# Side-chain changes in an antibody Fv against peptide deformylase

A glutamate in a proline-rich loop of bacterial peptide deformylase lay at the centre of this site, within reach of both antibody chains. All structures and outcomes were computed, so every effect on binding should be read as a prediction.

Target sequence: MLLQVAQLGHPILRQKAESVKDINDPKVQELIDNLIATVMDVDGVGIAAPQVYQPWRLFILASHPNPRYPNAPEMEPTAIINPKIISTSPELIKDWEGCLSIPGIRSKVLRHKAITVTFFNRDGKRERKKFEDFIARIFQHEYDHLEGIVFLDKLVDMSETITEKEYQKLMKKEKEEKEKKVNSKKPAKQKTKSKNLKKQISAKA

Starting Fv: VH: EVQLVESGGNLVQPGGSLRLSCEVSGFQFKDSRDSWVRQAPGQGLEWLSIIYPSDFKGYAESVKDRFTISRPDSKNTLYLQMNSLRAEDTGTYFCARFQYGKRKVTTVWGQGTTVTVSS VL: DIQMTQSPSSLSASVGDRVTITCQASQDVFYFLNWYQQKPGKAPKLLIYGASNRTTGVSSKFSGSGSGTHFTLTISSLQPEDIATYYCQQRPTRPHSFGGGTKVEIK

A model of the two together, with the target as the first chain:
């Protein structure tokens, strides 16, 4: 079942989410299935329960290649329940983010390159994982939703904020310039893989 | 419950073309990622191509520009169009469906169809 | 491309032995690694996804572990029905490369 996504301005996006008390509750399990269906329908890479009007500490990581994120690393859609970030790298990475709850806008946000987290999976088992790069960016973006924080609260520079249309123009221009450089440096027989292509694309919730 | 059946494997000459089909039966999940994987005689598995629910597609470099994966929604059929075939394309071709649903991740494979590229 | 190096390429063991197969990735694949079993003349079968999760119907004698670049598949008590070639596959980065396989035989 596809769920309605709350947009910026709705109070639910500013509310601190509550812990999930019973992971095996049929309502929790149904929400997980519906969140996965919703994020996949819109080619998102993550979605948090508050974005669908449920103030629970639960989100989905769903990184995968799609037209909006062609270089996103693939993973199985994963429910993250009652998460904690227990350590972070000193290195920060600046990159584009967008949000399903803030349509048409992208901007740059600094996130830790690596995080170590704990959470419960949908079977109620406690997990401890290290995430890096794009998946770590998604996790931090979705974790902020559980704290009532949206990516616009964490902008590096407001002047770097652009519309989705201008973002798409920028990405097309950068892709064409990289293809032109690769073709000029590597005649026929030694075509390299997409070296220096951005693997990370802005997280979207 | 979900079953995949490949067909269309044949003997073809180098430079020829062939279209493989993979018929999918049973219940369909919303997040289904379909792949083609081949296995040369006596060799290991080689990933070739994938198609995602969004119809975004990926290819191995060895087959890019020669092979095209497709999945028309109305037919429950996955295709692999193979052009400019070479002797090294000889092998058994499997389709596989990666599914994410209700607490489970599953991958269902077809039985394979054999392609021989020889003059 | 991510290279998947699988060790050993083959092994022979006795019935009841504990068997361990390793898979090394040239780059970080986090925990998104699958293990497959392929019996002679058959299609591959998924055993383990996400490094450590058994899929439906897979015996508890199979277990997976690891993260990042180093992964293991363990068969706790080898039986004749486990004669097969085992493959790892990374999922995060296209091409979704497989390891070279480990052929398991009974002495």
């Amino acid at each position: 079942m596809l769920l309605q996504v709350a947009q910026l301005g709705h109070p639910i996006l500013r509310q601190k989410a509550e812990s999930v008390k019973d992971i095996n509750d049929p309502k929790v399990q149904e929400l997980i299935d519906n969140l996965i269906a919703t994020v996949m329908d819109v080619d998102g890479v993550g979605i948090a329960a508050p974005q669908v009007y449920q103030p629970w500490r639960l989100f989905i990581l769903a990184s995968h290649p799609n037209p909006r994120y062609p270089n996103a690393p693939e993973m199985e859609p994963t429910a993250i329940i009652n998460p904690k970030i227990i350590s972070t790298s000193p290195e920060l990475i600046k990159d584009w983010e967008g949000c399903l709850s803030i349509p048409g806008i992208r901007s740059k946000v600094l996130r830790h390159k690596a995080i170590t987290v704990t959470f419960f999976n949908r079977d109620g088992k406690r997990e401890r994982k290290k995430f890096e790069d794009f998946i770590a960016r998604i996790f931090q973006h979705e974790y902020d939703h559980l704290e009532g924080i949206v990516f616009l609260d964490k902008l590096v520079d407001m002047s770097e904020t652009i519309t989705e249309k201008e973002y798409q123009k920028l990405m097309k221009k950068e892709k064409e310039e990289k293809e032109k450089k690769v073709n000029s440096k590597k005649p026929a027989k030694q075509k390299t893989k997409s070296k220096n292509l951005k693997k990370q694309i802005s997280a979207k919730a | 419950e979900v079953q995949l059946v490949e067909s269309g494997g044949n003997l073809v000459q180098p430079g020829g073309s062939l279209r493989l089909s993979c018929e999918v039966s049973g219940f369909q999940f919303k997040d289904s990622r379909d792949s083609w994987v081949r296995q040369a005689p006596g060799q290991g598995l080689e990933w070739l191509s994938i198609i995602y629910p969004s119809d975004f597609k990926g290819y191995a470099e060895s087959v890019k520009d020669r092979f095209t994966i497709s999945r028309p929604d109305s037919k429950n059929t996955l295709y692999l169009q193979m052009n400019s075939l070479r002797a090294e394309d000889t092998g058994t071709y499997f389709c596989a469906r990666f599914q994410y649903g209700k607490r489970k991740v599953t991958t269902v494979w077809g039985q394979g169809t054999t392609v021989t590229v020889s003059s | 491309d991510i290279q998947m190096t699988q060790s050993p390429s083959s092994l022979s063991a006795s019935v009841g032995d504990r068997v361990t197969i390793t898979c090394q990735a040239s780059q970080d694949v986090f925990y998104f690694l699958n293990w497959y079993q392929q019996k002679p003349g058959k299609a591959p079968k998924l055993l383990i996804y996400g490094a450590s999760n058994r899929t439906t119907g897979v015996s508890s004698k199979f277990s997976g572990s690891g993260s990042g670049t180093h992964f293991t598949l363990t068969i706790s008590s080898l039986q004749p029905e486990d004669i097969a070639t085992y493959y790892c596959q990374q999922r995060p980065t296209r091409p979704h490369s497989f390891g070279g396989g480990t052929k398991v035989e009974i002495k």

Numbering is sequential along each chain. Antibody residues are marked HC (heavy chain) or LC (light chain), and unmarked residues belong to the target. The central glutamate, Glu74, initially formed salt bridges with HC Arg33 and LC Arg91. Each trial was built on and compared with the baseline, the best design up to that point.

## The acidic patches and their surroundings

Trial 1 changed HC Ser54 to Asn, HC Gln99 to Glu and LC Phe30 to His. It outperformed the starting design in silico and became the baseline. Where the serine had only grazed Asp43, the longer amide hydrogen-bonded to it, a possible source of the gain. HC Glu99 made no stable contact, and LC His30 gave up the phenylalanine's packing against Glu132 and Ile135.

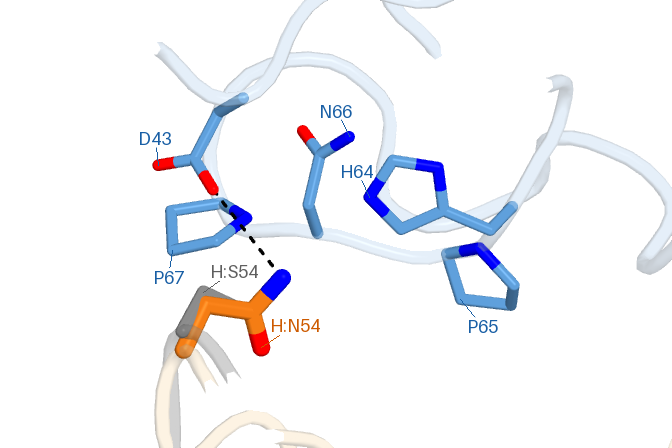
HC Ser54 to Asn near Asp43 and Pro67, with the old side chain gray, the new one orange and target residues blue. Dashes in these pictures mark polar contacts in a single prediction; the text counts only contacts that most of the models share.

Changing HC Phe98 to Arg, HC Lys102 to Pro and LC Pro92 to Tyr in trial 2 caused severe underperformance in silico. The complex could not be modelled reliably, leaving the cause unresolved. In the baseline, LC Pro92 shared a backbone hydrogen bond with Glu74.

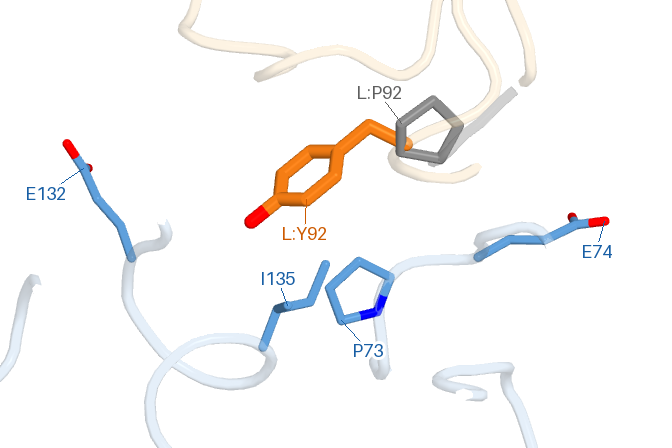
LC Pro92 to Tyr near Pro73 and Glu74.

Trial 3 paired HC Phe98 to Arg with LC His30 to Asn and outperformed the baseline. Both changes were carried forward. The phenylalanine had lacked a stable target partner, whereas the arginine's long, positive side chain formed a salt bridge with Glu76. LC Asn30 made only glancing contacts, so the bridge was the likelier contributor. Elsewhere, HC Lys30 gained a bridge to Asp41.

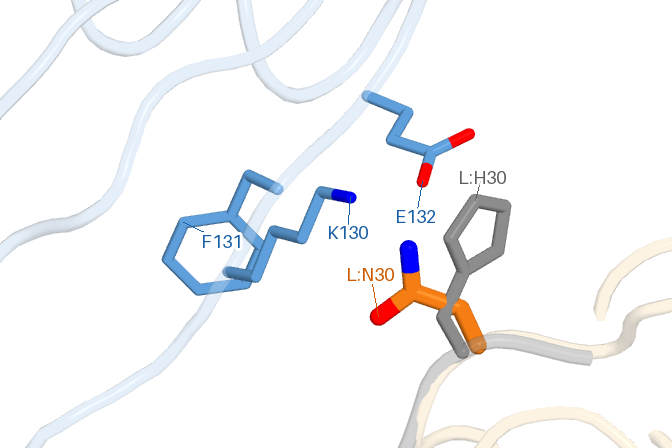
LC His30 to Asn beside Lys130, Phe131 and Glu132.

With HC Arg33 to Leu, HC Phe56 to Trp and HC Arg98 to Lys, trial 4 underperformed heavily. The tryptophan covered the same loop residues as the phenylalanine, and the lysine bridged both Glu74 and Glu76. Uncharged HC Leu33, however, lost the arginine's bridge to Glu74, a plausible cost.

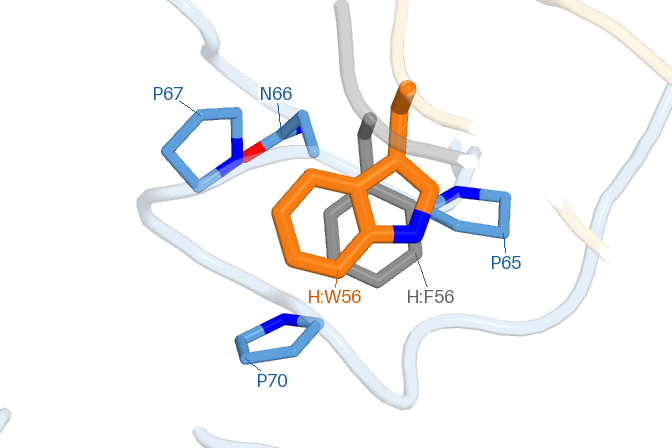
HC Phe56 to Trp against Pro65, Asn66, Pro67 and Pro70.

Trial 5 changed LC Tyr31 to Asp, LC Pro92 to Tyr and LC Arg94 to Ser, and underperformed by a wide margin. The pose shifted. The aspartate bridged Lys129 but surrendered the tyrosine's packing and its hydrogen bond to the Lys130 backbone. The short serine lost the arginine's hold on Pro65 and Pro70, while LC Tyr92 kept the backbone bond to Glu74.

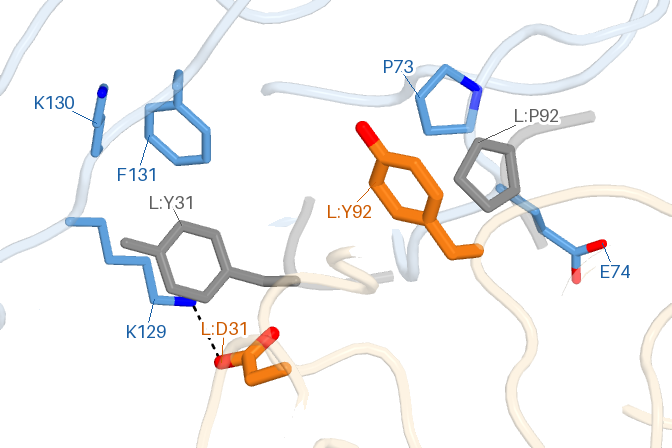
LC Pro92 to Tyr and LC Tyr31 to Asp near Pro73, Glu74 and Lys129.

## The methionine and proline surfaces

In trial 6, HC Gly58 to Leu and HC Tyr100 to Ile greatly underperformed. The leucine added contact with Pro65. The tyrosine had spanned Met40 and Pro77, but the isoleucine reached only Met40, suggesting that this surface suited a longer side chain.

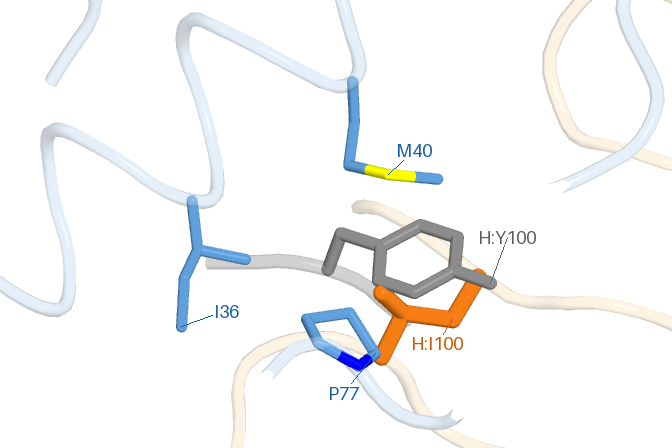
HC Tyr100 to Ile among Ile36, Met40 and Pro77.

Trial 7 combined HC Tyr100 to Ile, HC Lys102 to Tyr and LC Pro92 to Ile, and also underperformed badly. This time HC Ile100 reached Pro77 but not Met40, again covering only part of the surface. HC Tyr102 remained peripheral, and LC Ile92 added contact with Pro73.

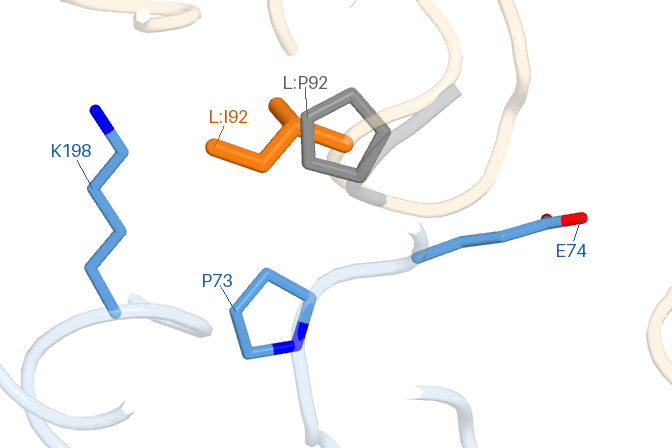
LC Pro92 to Ile beside Pro73 and Glu74.

HC Phe56 to Ile, HC Lys102 to Asn and LC Arg94 to His made up trial 8, which underperformed substantially. The isoleucine lost the ring's contact with Pro70, and the histidine lost the arginine's hydrogen bond to that residue's backbone. A looser grip on this loop may have been responsible, since HC Asn102, like the lysine, only brushed Asp33.

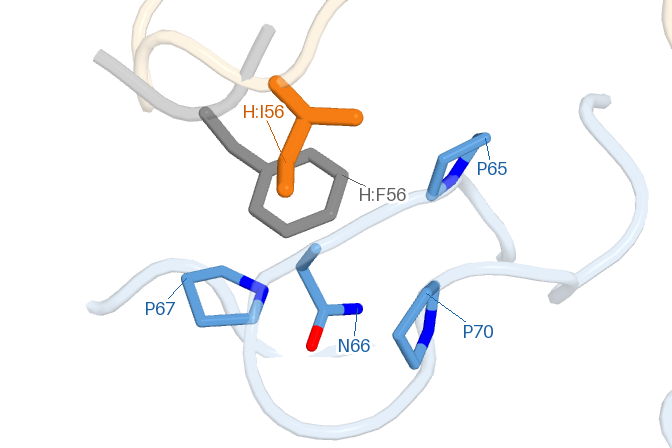
HC Phe56 to Ile alongside Pro65, Asn66, Pro67 and Pro70.

## The CDR1 loops and their neighbours

Trial 9 changed HC Asp31 to Tyr and HC Lys102 to Pro and underperformed the baseline. The tyrosine removed a negative charge beside Asp41, hydrogen-bonded to it and lay against Met40. These apparent gains did not explain the outcome. Lost contacts from HC Pro53, HC Asn54 and HC Val105, or a proline constraining HC CDR3, may have outweighed them.

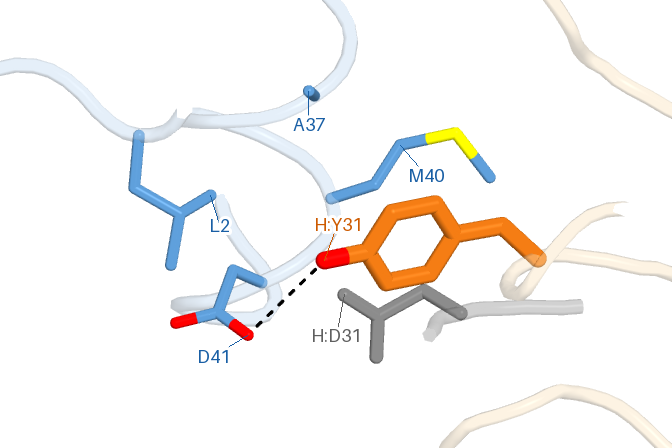
HC Asp31 to Tyr near Met40 and Asp41.

Trial 10, comprising HC Arg33 to Asn, HC Tyr100 to Met and HC Arg103 to Gln, underperformed severely. No dependable pose emerged. The changes removed both a positive partner of Glu74 and the ring spanning Met40 and Pro77, but their effects could not be separated.

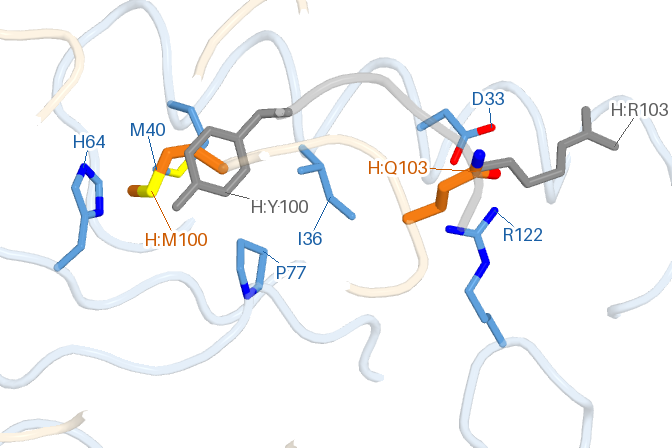
HC Arg103 to Gln and HC Tyr100 to Met, overlaid on the baseline pose near Met40, Pro77 and Arg122.

When trial 11 changed HC Asp31 to Lys, LC Asn30 to Lys and LC Pro92 to Leu, the design underperformed sharply. LC Lys30 bridged Asp133, but HC Lys31 scarcely met Asp41, and HC Lys30 lost its bridge there. LC Leu92 touched Pro73 yet lacked the proline's backbone bond to Glu74, another possible cost.

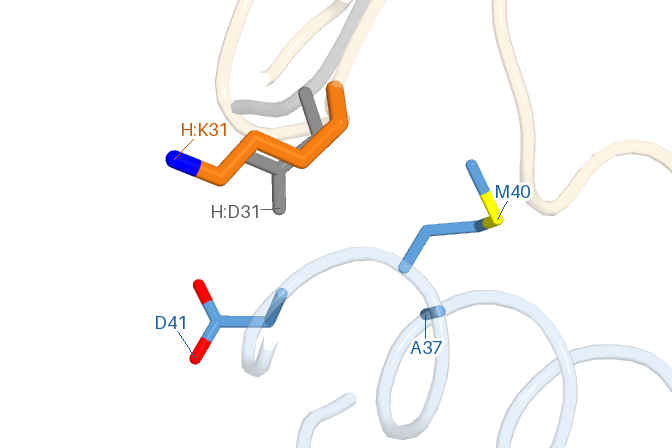
HC Asp31 to Lys near Ala37, Met40 and Asp41.

Trial 12 changed HC Asp31 to Asn, HC Asn54 back to Ser and LC Asn30 to Lys. It outperformed the baseline and replaced it. Neutral HC Asn31 hydrogen-bonded to Asp41 where like charges had faced each other, and LC Lys30 turned a glancing contact with Glu132 into a salt bridge. Better charge matching probably offset the hydrogen bonds to Asp41 and Asp43 that HC Ser54 gave up.

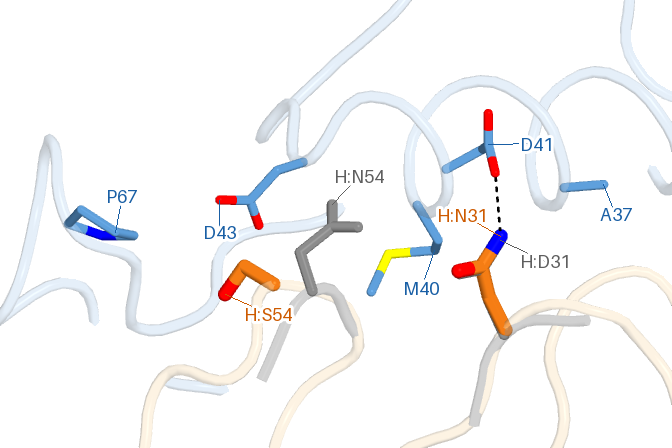
HC Asn54 to Ser and HC Asp31 to Asn near Asp43 and Asp41.

## The light-chain face

With HC Arg98 to Lys, LC Tyr49 to Asn and LC Pro92 to Leu, trial 13 greatly underperformed the new baseline. Its pose was too uncertain to interpret. All three original residues had engaged Glu74 or Glu76, including LC Tyr49 from the framework.

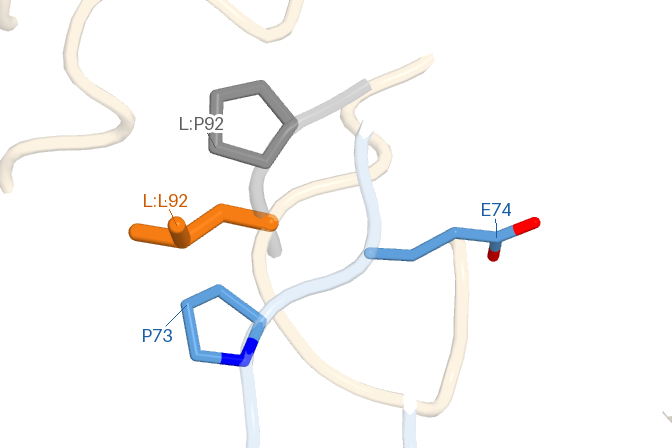
LC Pro92 to Leu next to Pro73 and Glu74.

Trial 14 changed HC Tyr59 to Phe, LC Tyr31 to Leu and LC Arg94 to Tyr, and underperformed heavily. Neither side chain at HC position 59 engaged the target steadily. The LC changes removed hydrogen bonds to the Lys130 and Pro70 backbones, which may explain why the pose shifted and the HC CDR1 bonds to Asp41 disappeared.

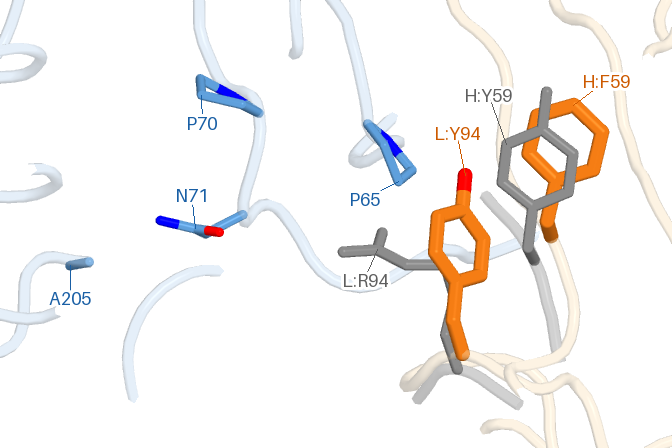
LC Arg94 to Tyr and HC Tyr59 to Phe, with Pro65, Pro70 and Asn71 drawn.

## The complete interface

The trial 12 design was the best overall and far outperformed the start in silico, with a confidently modelled interface. Its net changes were HC Asp31 to Asn, HC Phe98 to Arg, HC Gln99 to Glu and LC Phe30 to Lys.

Final Fv: VH: EVQLVESGGNLVQPGGSLRLSCEVSGFQFKNSRDSWVRQAPGQGLEWLSIIYPSDFKGYAESVKDRFTISRPDSKNTLYLQMNSLRAEDTGTYFCARREYGKRKVTTVWGQGTTVTVSS VL: DIQMTQSPSSLSASVGDRVTITCQASQDVKYFLNWYQQKPGKAPKLLIYGASNRTTGVSSKFSGSGSGTHFTLTISSLQPEDIATYYCQQRPTRPHSFGGGTKVEIK

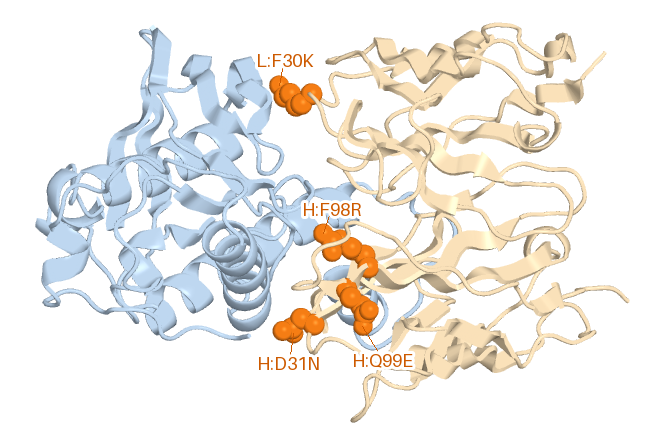
The final complex, with the target pale blue, the antibody pale orange and side chains differing from the start as orange spheres.

The predictions favored positive side chains facing the target's acids: HC Arg33, HC Arg98 and LC Arg91 at Glu74 and Glu76, HC Lys30 at Asp41, and LC Lys30 at Glu132. A small neutral hydrogen-bond donor suited HC position 31. Aromatic rings supplied much of the packing, with HC Tyr52 and HC Phe56 on the Pro65 loop and HC Tyr100 across Met40 and Pro77. LC Tyr31, LC Pro92 and LC Arg94 anchored the target's backbone.

Because changes were always made together, single-residue assignments remain inferences. The predictions argued against neutralizing HC Arg33, shrinking HC Phe56 or HC Tyr100, and replacing the LC backbone anchors, even when a substitute gained a new contact.